# Designing a minibinder against the anti-adapter protein IraM

The target is IraM from Enterobacteriaceae: MEWIVIDTVICSSSGITFSTVWNKIKLILWYQSDVFLPPGSTFTPINSGIIMNNKQIPLTIYNVTPFNKRFWYLIKNNKDCPGKSVKTKSICPNNQCMLTICPYGLYK

The starting binder: GPYSAFDDLPFGDPRERLRAAREALRDPSASRSDRREARIILRYPDLLFGARGPESLRILQLVAAD

The predicted pose of the binder on its target:
Amino acid sequence: MEWIVIDTVICSSSGITFSTVWNKIKLILWYQSDVFLPPGSTFTPINSGIIMNNKQIPLTIYNVTPFNKRFWYLIKNNKDCPGKSVKTKSICPNNQCMLTICPYGLYK
Amino acid sequence: GPYSAFDDLPFGDPRERLRAAREALRDPSASRSDRREARIILRYPDLLFGARGPESLRILQLVAAD
Repeated sequence: MEWIVIDTVICSSSGITFSTVWNKIKLILWYQSDVFLPPGSTFTPINSGIIMNNKQIPLTIYNVTPFNKRFWYLIKNNKDCPGKSVKTKSICPNNQCMLTICPYGLYK
Repeated sequence: GPYSAFDDLPFGDPRERLRAAREALRDPSASRSDRREARIILRYPDLLFGARGPESLRILQLVAAD
């Protein structure tokens, strides 16, 4: 059975990524990864991270907590990945992005 | 689905989440998905306090298989 990513927010100031994920329960993952997990994607958890699109993706998980609407609102209203709001392909304004591949198609 | 009766509970309060889970199981009007989420909350109480590293991935595996 797979988990579904509902939303993902990158906190650029800390480099921590937060994903709300769902399988029978909603949870917030606090993690670091080279790979952005887009909303609507699915994954299978394994001992060292996840499998997504038949690829093993390491995750450094700092915490897993129950979903909370107020907490999620606070995370989203921090400065997040600027690519989420960019409407045209351009150079990413975040020089500190730790992802190797931009899921929004921006250039580094 | 992604909507949950537990979304508005205070974060960082495991007692409130446990109480809400028990109430959902006793409430005849609770949805099937809310009852299923309640059972997961009661079965994996480590989630209420946070889980780290390999423990967190193991809990995700257990919940997915439940």

Every structure and binding effect described here is a computational prediction, not a measurement.

## R52->K

This loop edit leaves predicted binding essentially unchanged from the reference, the best design so far and initially the starting binder. Arginine only grazes target I61 and Y62, and lysine only grazes Y62 and N63, so little seems to be at stake. R52 stays.

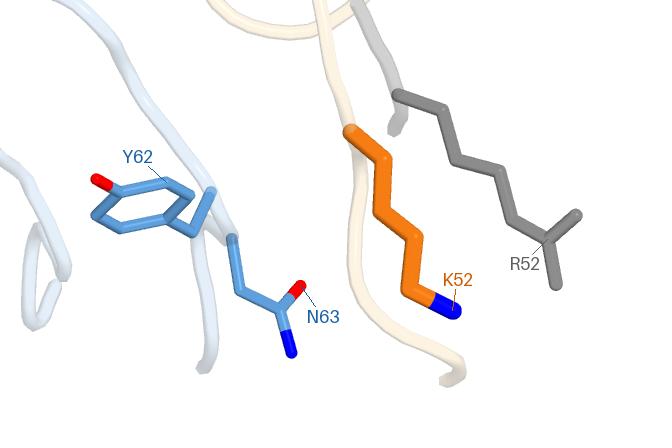
R52->K near target Y62 and N63, with the old side chain gray, the new one orange and target residues blue. These views use one predicted model apiece and draw its polar contacts as dashes; the text follows the consensus of the predictions, so the two can differ.

## Y3->W/D7->L/E37->K

The calculation strongly disfavors this variant and finds no reliable bound arrangement. In the reference, binder Y3 brushes target K26, D7 forms a salt bridge with K26, and E37 rests against target I25. Leucine cannot form that bridge, a plausible but unisolated cause. The edits are dropped.

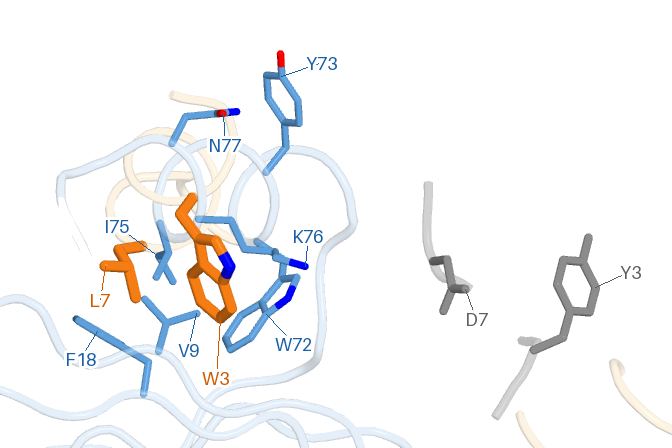
D7->L and Y3->W overlaid on the reference pose, near target W72, Y73 and K76.

## P2->Y/D8->Y/L9->T

These loop edits are predicted to weaken binding greatly. Binder positions 2 and 9 lose backbone hydrogen bonds to target K26 and N68, respectively. Y8 finds target R70 and L74, and T9 finds M98, but the binder shifts and its D7 loses its contacts. The new packing apparently cannot compensate, and the reference stands.

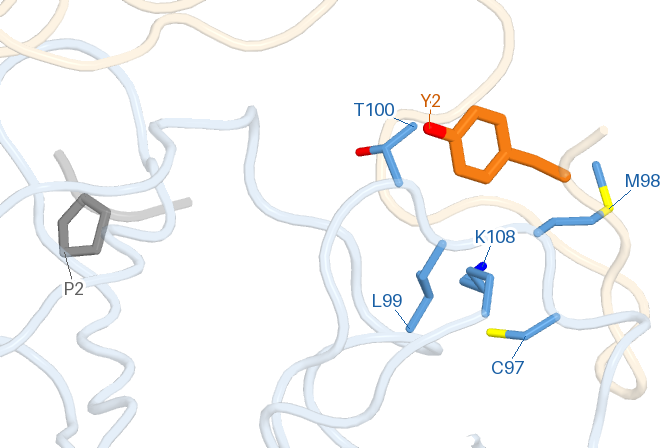
P2->Y near target C97, M98 and L99, with the old binder overlaid on the new pose.

## D7->Q

The predicted effect is strongly negative. Besides pairing with target K26, the aspartate lies against F67 and makes a backbone hydrogen bond with K69. Neutral glutamine holds no lasting contact, suggesting that the charge anchors this loop. D7 is retained.

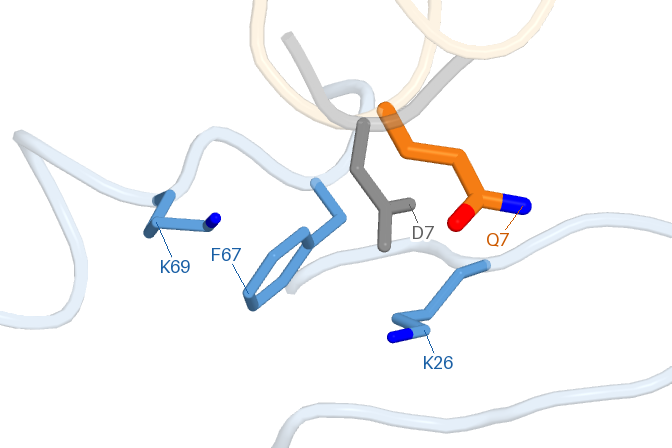
D7->Q beside target K26, F67 and K69.

## A51->V

This edit is predicted to strengthen binding, and the variant becomes the reference. Both residues hydrogen-bond through the backbone to target N63 and V64, while binder G53 and S56 lose contacts, so the interactions do not explain the gain. Branched valine might help hold the loop extended beside the target strand.

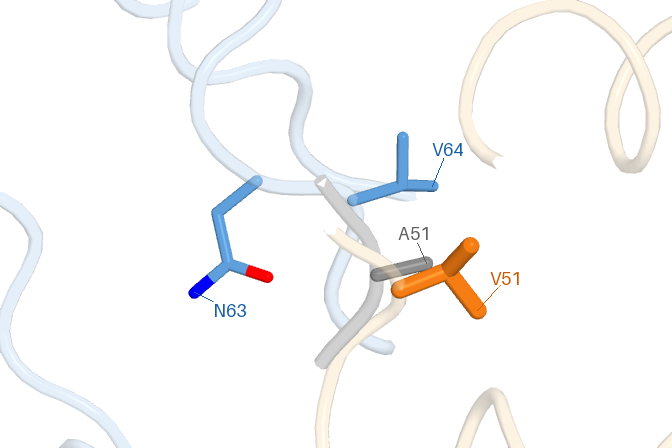
A51->V beside target N63 and V64, with the old binder overlaid on the new pose.

## P10->A/F11->Y/L57->A

The calculation disfavors this combination. Binder position 10 remains peripheral, and Y11 keeps phenylalanine's packing against target N68 and F71 while exchanging M98 for L99 and T100. In helix 4, alanine touches only target N47, where leucine covered S48, G49 and I61. That lost coverage may be the cost, though no edit is isolated. None is kept.

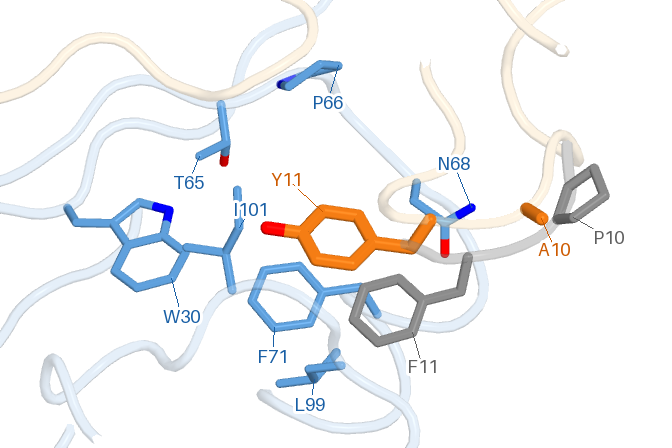
F11->Y and P10->A near target P66, N68, F71 and L99.

## D8->V

Predicted binding weakens sharply, although the aspartate only brushes target K69. Valine makes no stable contact, and binder P2 and D7 lose their bonds to target K26. The damage may therefore be indirect, through the loop's shape or charge. D8 stays.

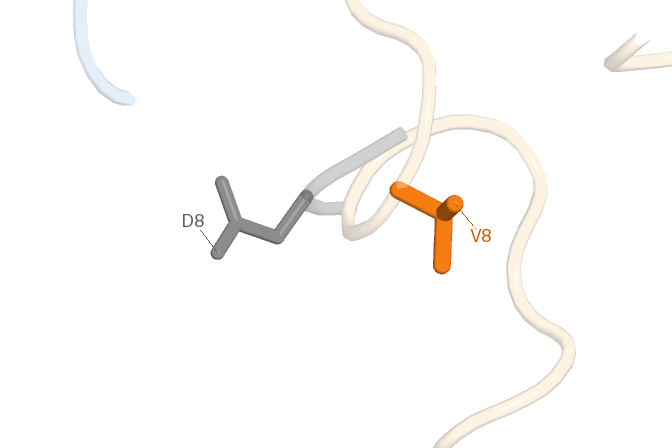
D8->V with the old binder overlaid on the new pose and no target residue close enough to show.

## S56->W

The calculation is essentially indifferent to this helix 4 edit. Tryptophan keeps serine's contact with target I61 and adds P45 and G49, but neighboring binder L57 loses target S48 and G49. The large ring seems to trade one contact for another, and it is not adopted.

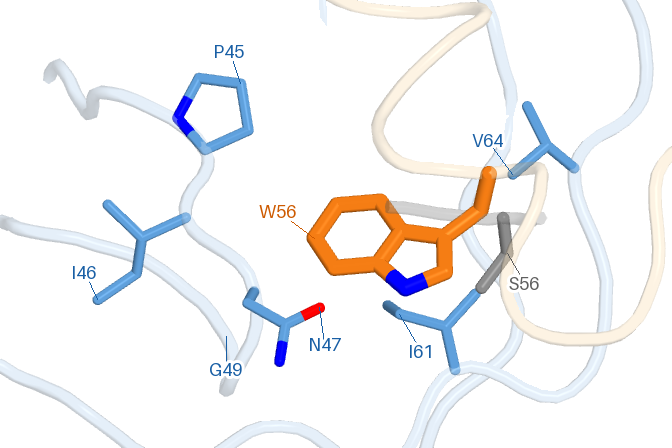
S56->W among target P45, G49 and I61.

## D7->E

The predicted effect is negative, though milder than with glutamine. Glutamate preserves the salt bridge to target K26 and the contacts with F67 and K69, but binder P2 loses its hold on target I6 and K26. Charge appears to matter most, with the shorter aspartate fitting the loop better. The reference is unchanged.

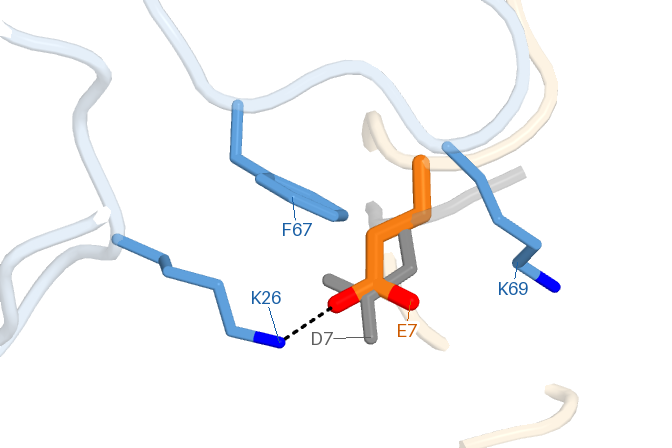
D7->E beside target K26, F67 and K69.

## P2->I/V51->Y/L57->I

This variant is heavily disfavored by the calculation and set aside. Binder I2 loses proline's contacts with target I6, W22 and K26. Y51 keeps the backbone bond to target V64 but not to N63, and I57 reaches I61 but no longer S48 or G49. With three sites eroded, the blame cannot be assigned.

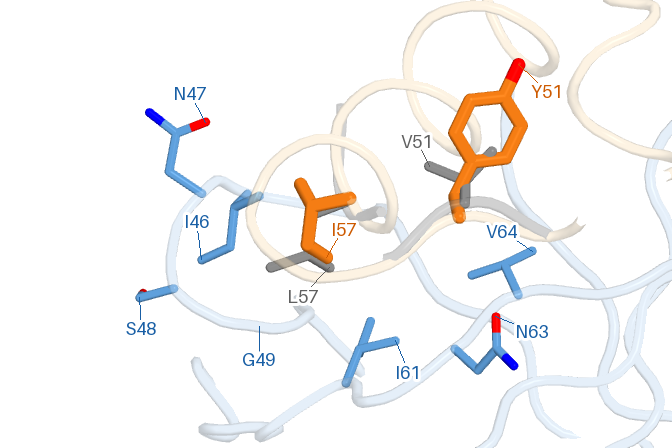
L57->I and V51->Y near target S48, G49, I61, N63 and V64.

## D8->A/R36->E/L47->D

Together these edits are predicted to weaken binding markedly. Binder position 8 loses its slight contact with target K69, while E36 lies against target K24, as arginine did. In helix 3, aspartate abandons leucine's packing on target L27. A charge probably suits that nonpolar spot poorly, but losing D8 could also be responsible. All are discarded.

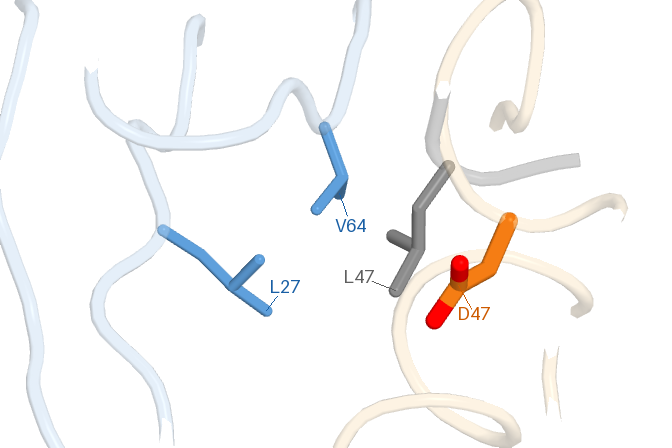
L47->D near target L27 and V64.

## L60->A

The predicted effect is large and negative. From helix 4, leucine nestles against target W3, L29 and P45. Alanine retains the backbone hydrogen bond to W3 and touches W3 and P45, but falls short of L29. The binder shifts, and its P2 and D7 release target K26. Filling this hydrophobic site seems to position the whole binder, so L60 remains.

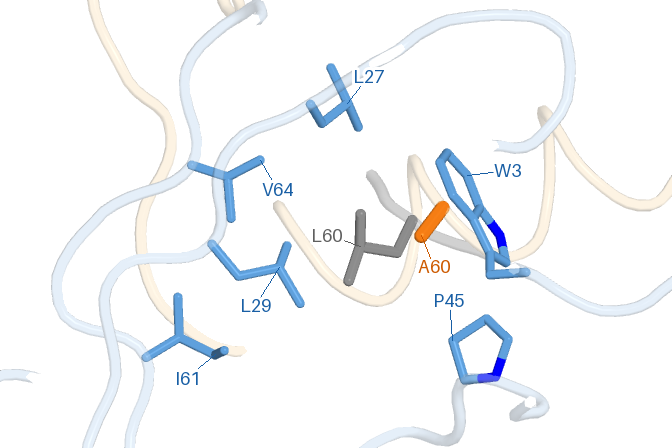
L60->A among target W3, L27, L29 and P45.

## E16->A/R17->Y/S56->A

The calculation favors this variant, which becomes the reference. In helix 1, position 16 has no lasting target contact as either residue. Y17 keeps arginine's packing on target P66 and hydrogen bond to the F67 backbone, and adds a hydrogen bond to N68. A56 touches target V64 as well as I61.

Tyrosine offers a ring for proline plus a polar hydroxyl, and alanine suits both helices and nonpolar neighbors. Any of these could contribute, since the edits arrive together.

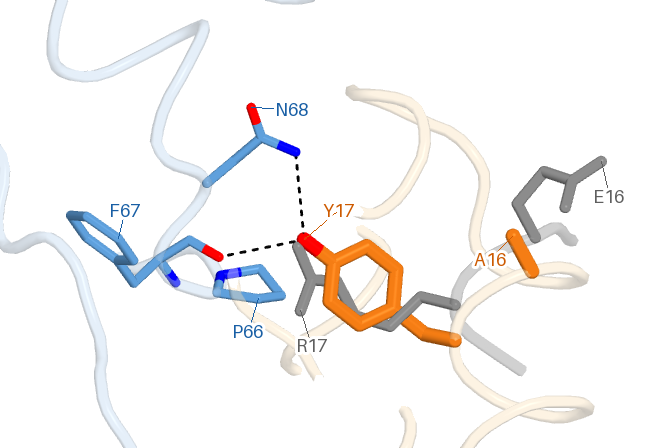
R17->Y and E16->A near target P66, F67 and N68.

## D7->T

Binding is predicted to weaken severely. Threonine merely grazes target K69, giving up aspartate's contacts with K26 and F67, and binder D8 loses its salt bridge to target R70. As with glutamine, polarity without charge seems insufficient. D7 is kept.

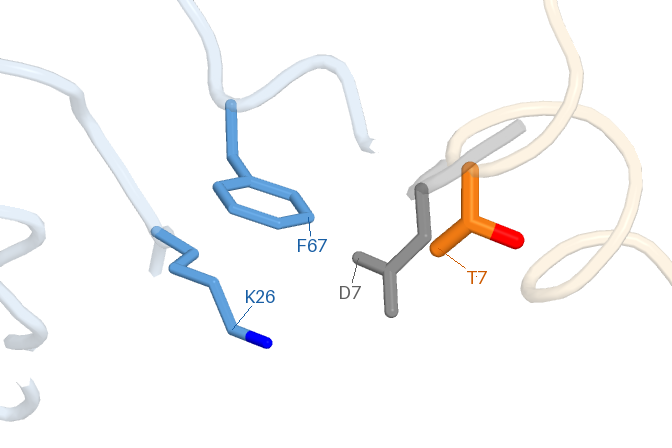
D7->T near target K26 and F67.

## L47->M/L57->D/D66->N

This combination is strongly disfavored, and the calculation cannot place the binder with confidence. In the reference, binder L47 meets target L27, L57 covers target S48, G49 and I61, and D66 skims target K24. A carboxylate beside I61 is a plausible liability, though untested alone. The reference stands.

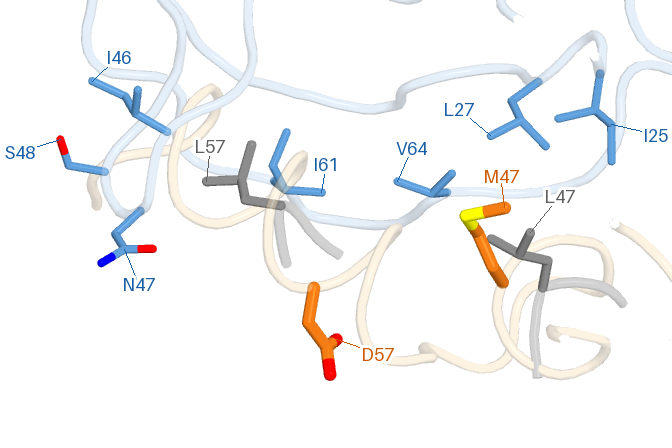
L57->D and L47->M overlaid on the reference pose, near target L27, S48 and I61.

## F11->T/E37->I/L57->K

The predicted effect is very negative. Binder T11 hydrogen-bonds to target N68 but loses phenylalanine's contact with F71, while I37 still meets target I25. K57 gains hydrogen bonds to the target backbone at N47 and L59 but leaves S48 and G49. The new polar bonds apparently fail to replace the lost packing, and the edits are dropped.

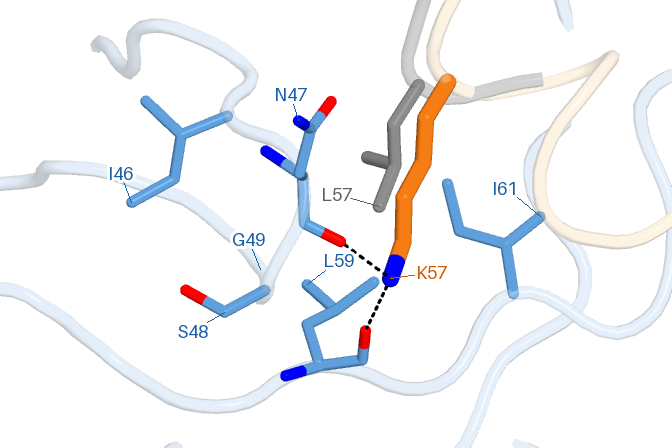
L57->K near target N47, S48, G49, L59 and I61.

## What IraM wants from a binder

The best design carries E16->A/R17->Y/A51->V/S56->A: GPYSAFDDLPFGDPRAYLRAAREALRDPSASRSDRREARIILRYPDLLFGVRGPEALRILQLVAAD

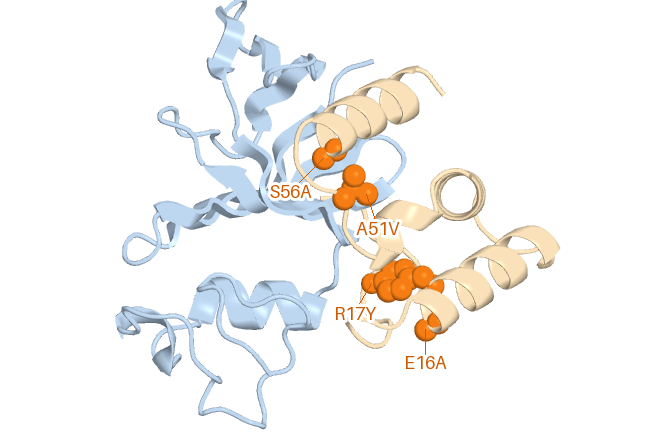
The final complex, with the target pale blue, the binder pale orange and the side chains changed from the start as orange spheres.

This design has a confidently modelled interface and is predicted to bind far better than the starting binder.

The predictions favor an acidic N-terminal loop, with aspartate at binder position 7 facing target K26 and another at 8 near K69 and R70. They also favor leucine at 60, filling the site formed by target W3, L29 and P45, and valine over alanine at 51, where the backbone pairs with the target strand.

Evidence from combined edits is less certain. It supports tyrosine at binder position 17 against target P66 and N68, and alanine at 16 and 56. It also supports keeping binder P2 by target W22, F11 by F71, L47 by L27, and L57 over S48, G49 and I61.

The calculations argue against neutralizing binder D7 or D8, lengthening D7 or shrinking L60, and more tentatively against charges at 47 or 57. Extra bulk at 56 brings no predicted gain when it displaces a neighbor's contacts.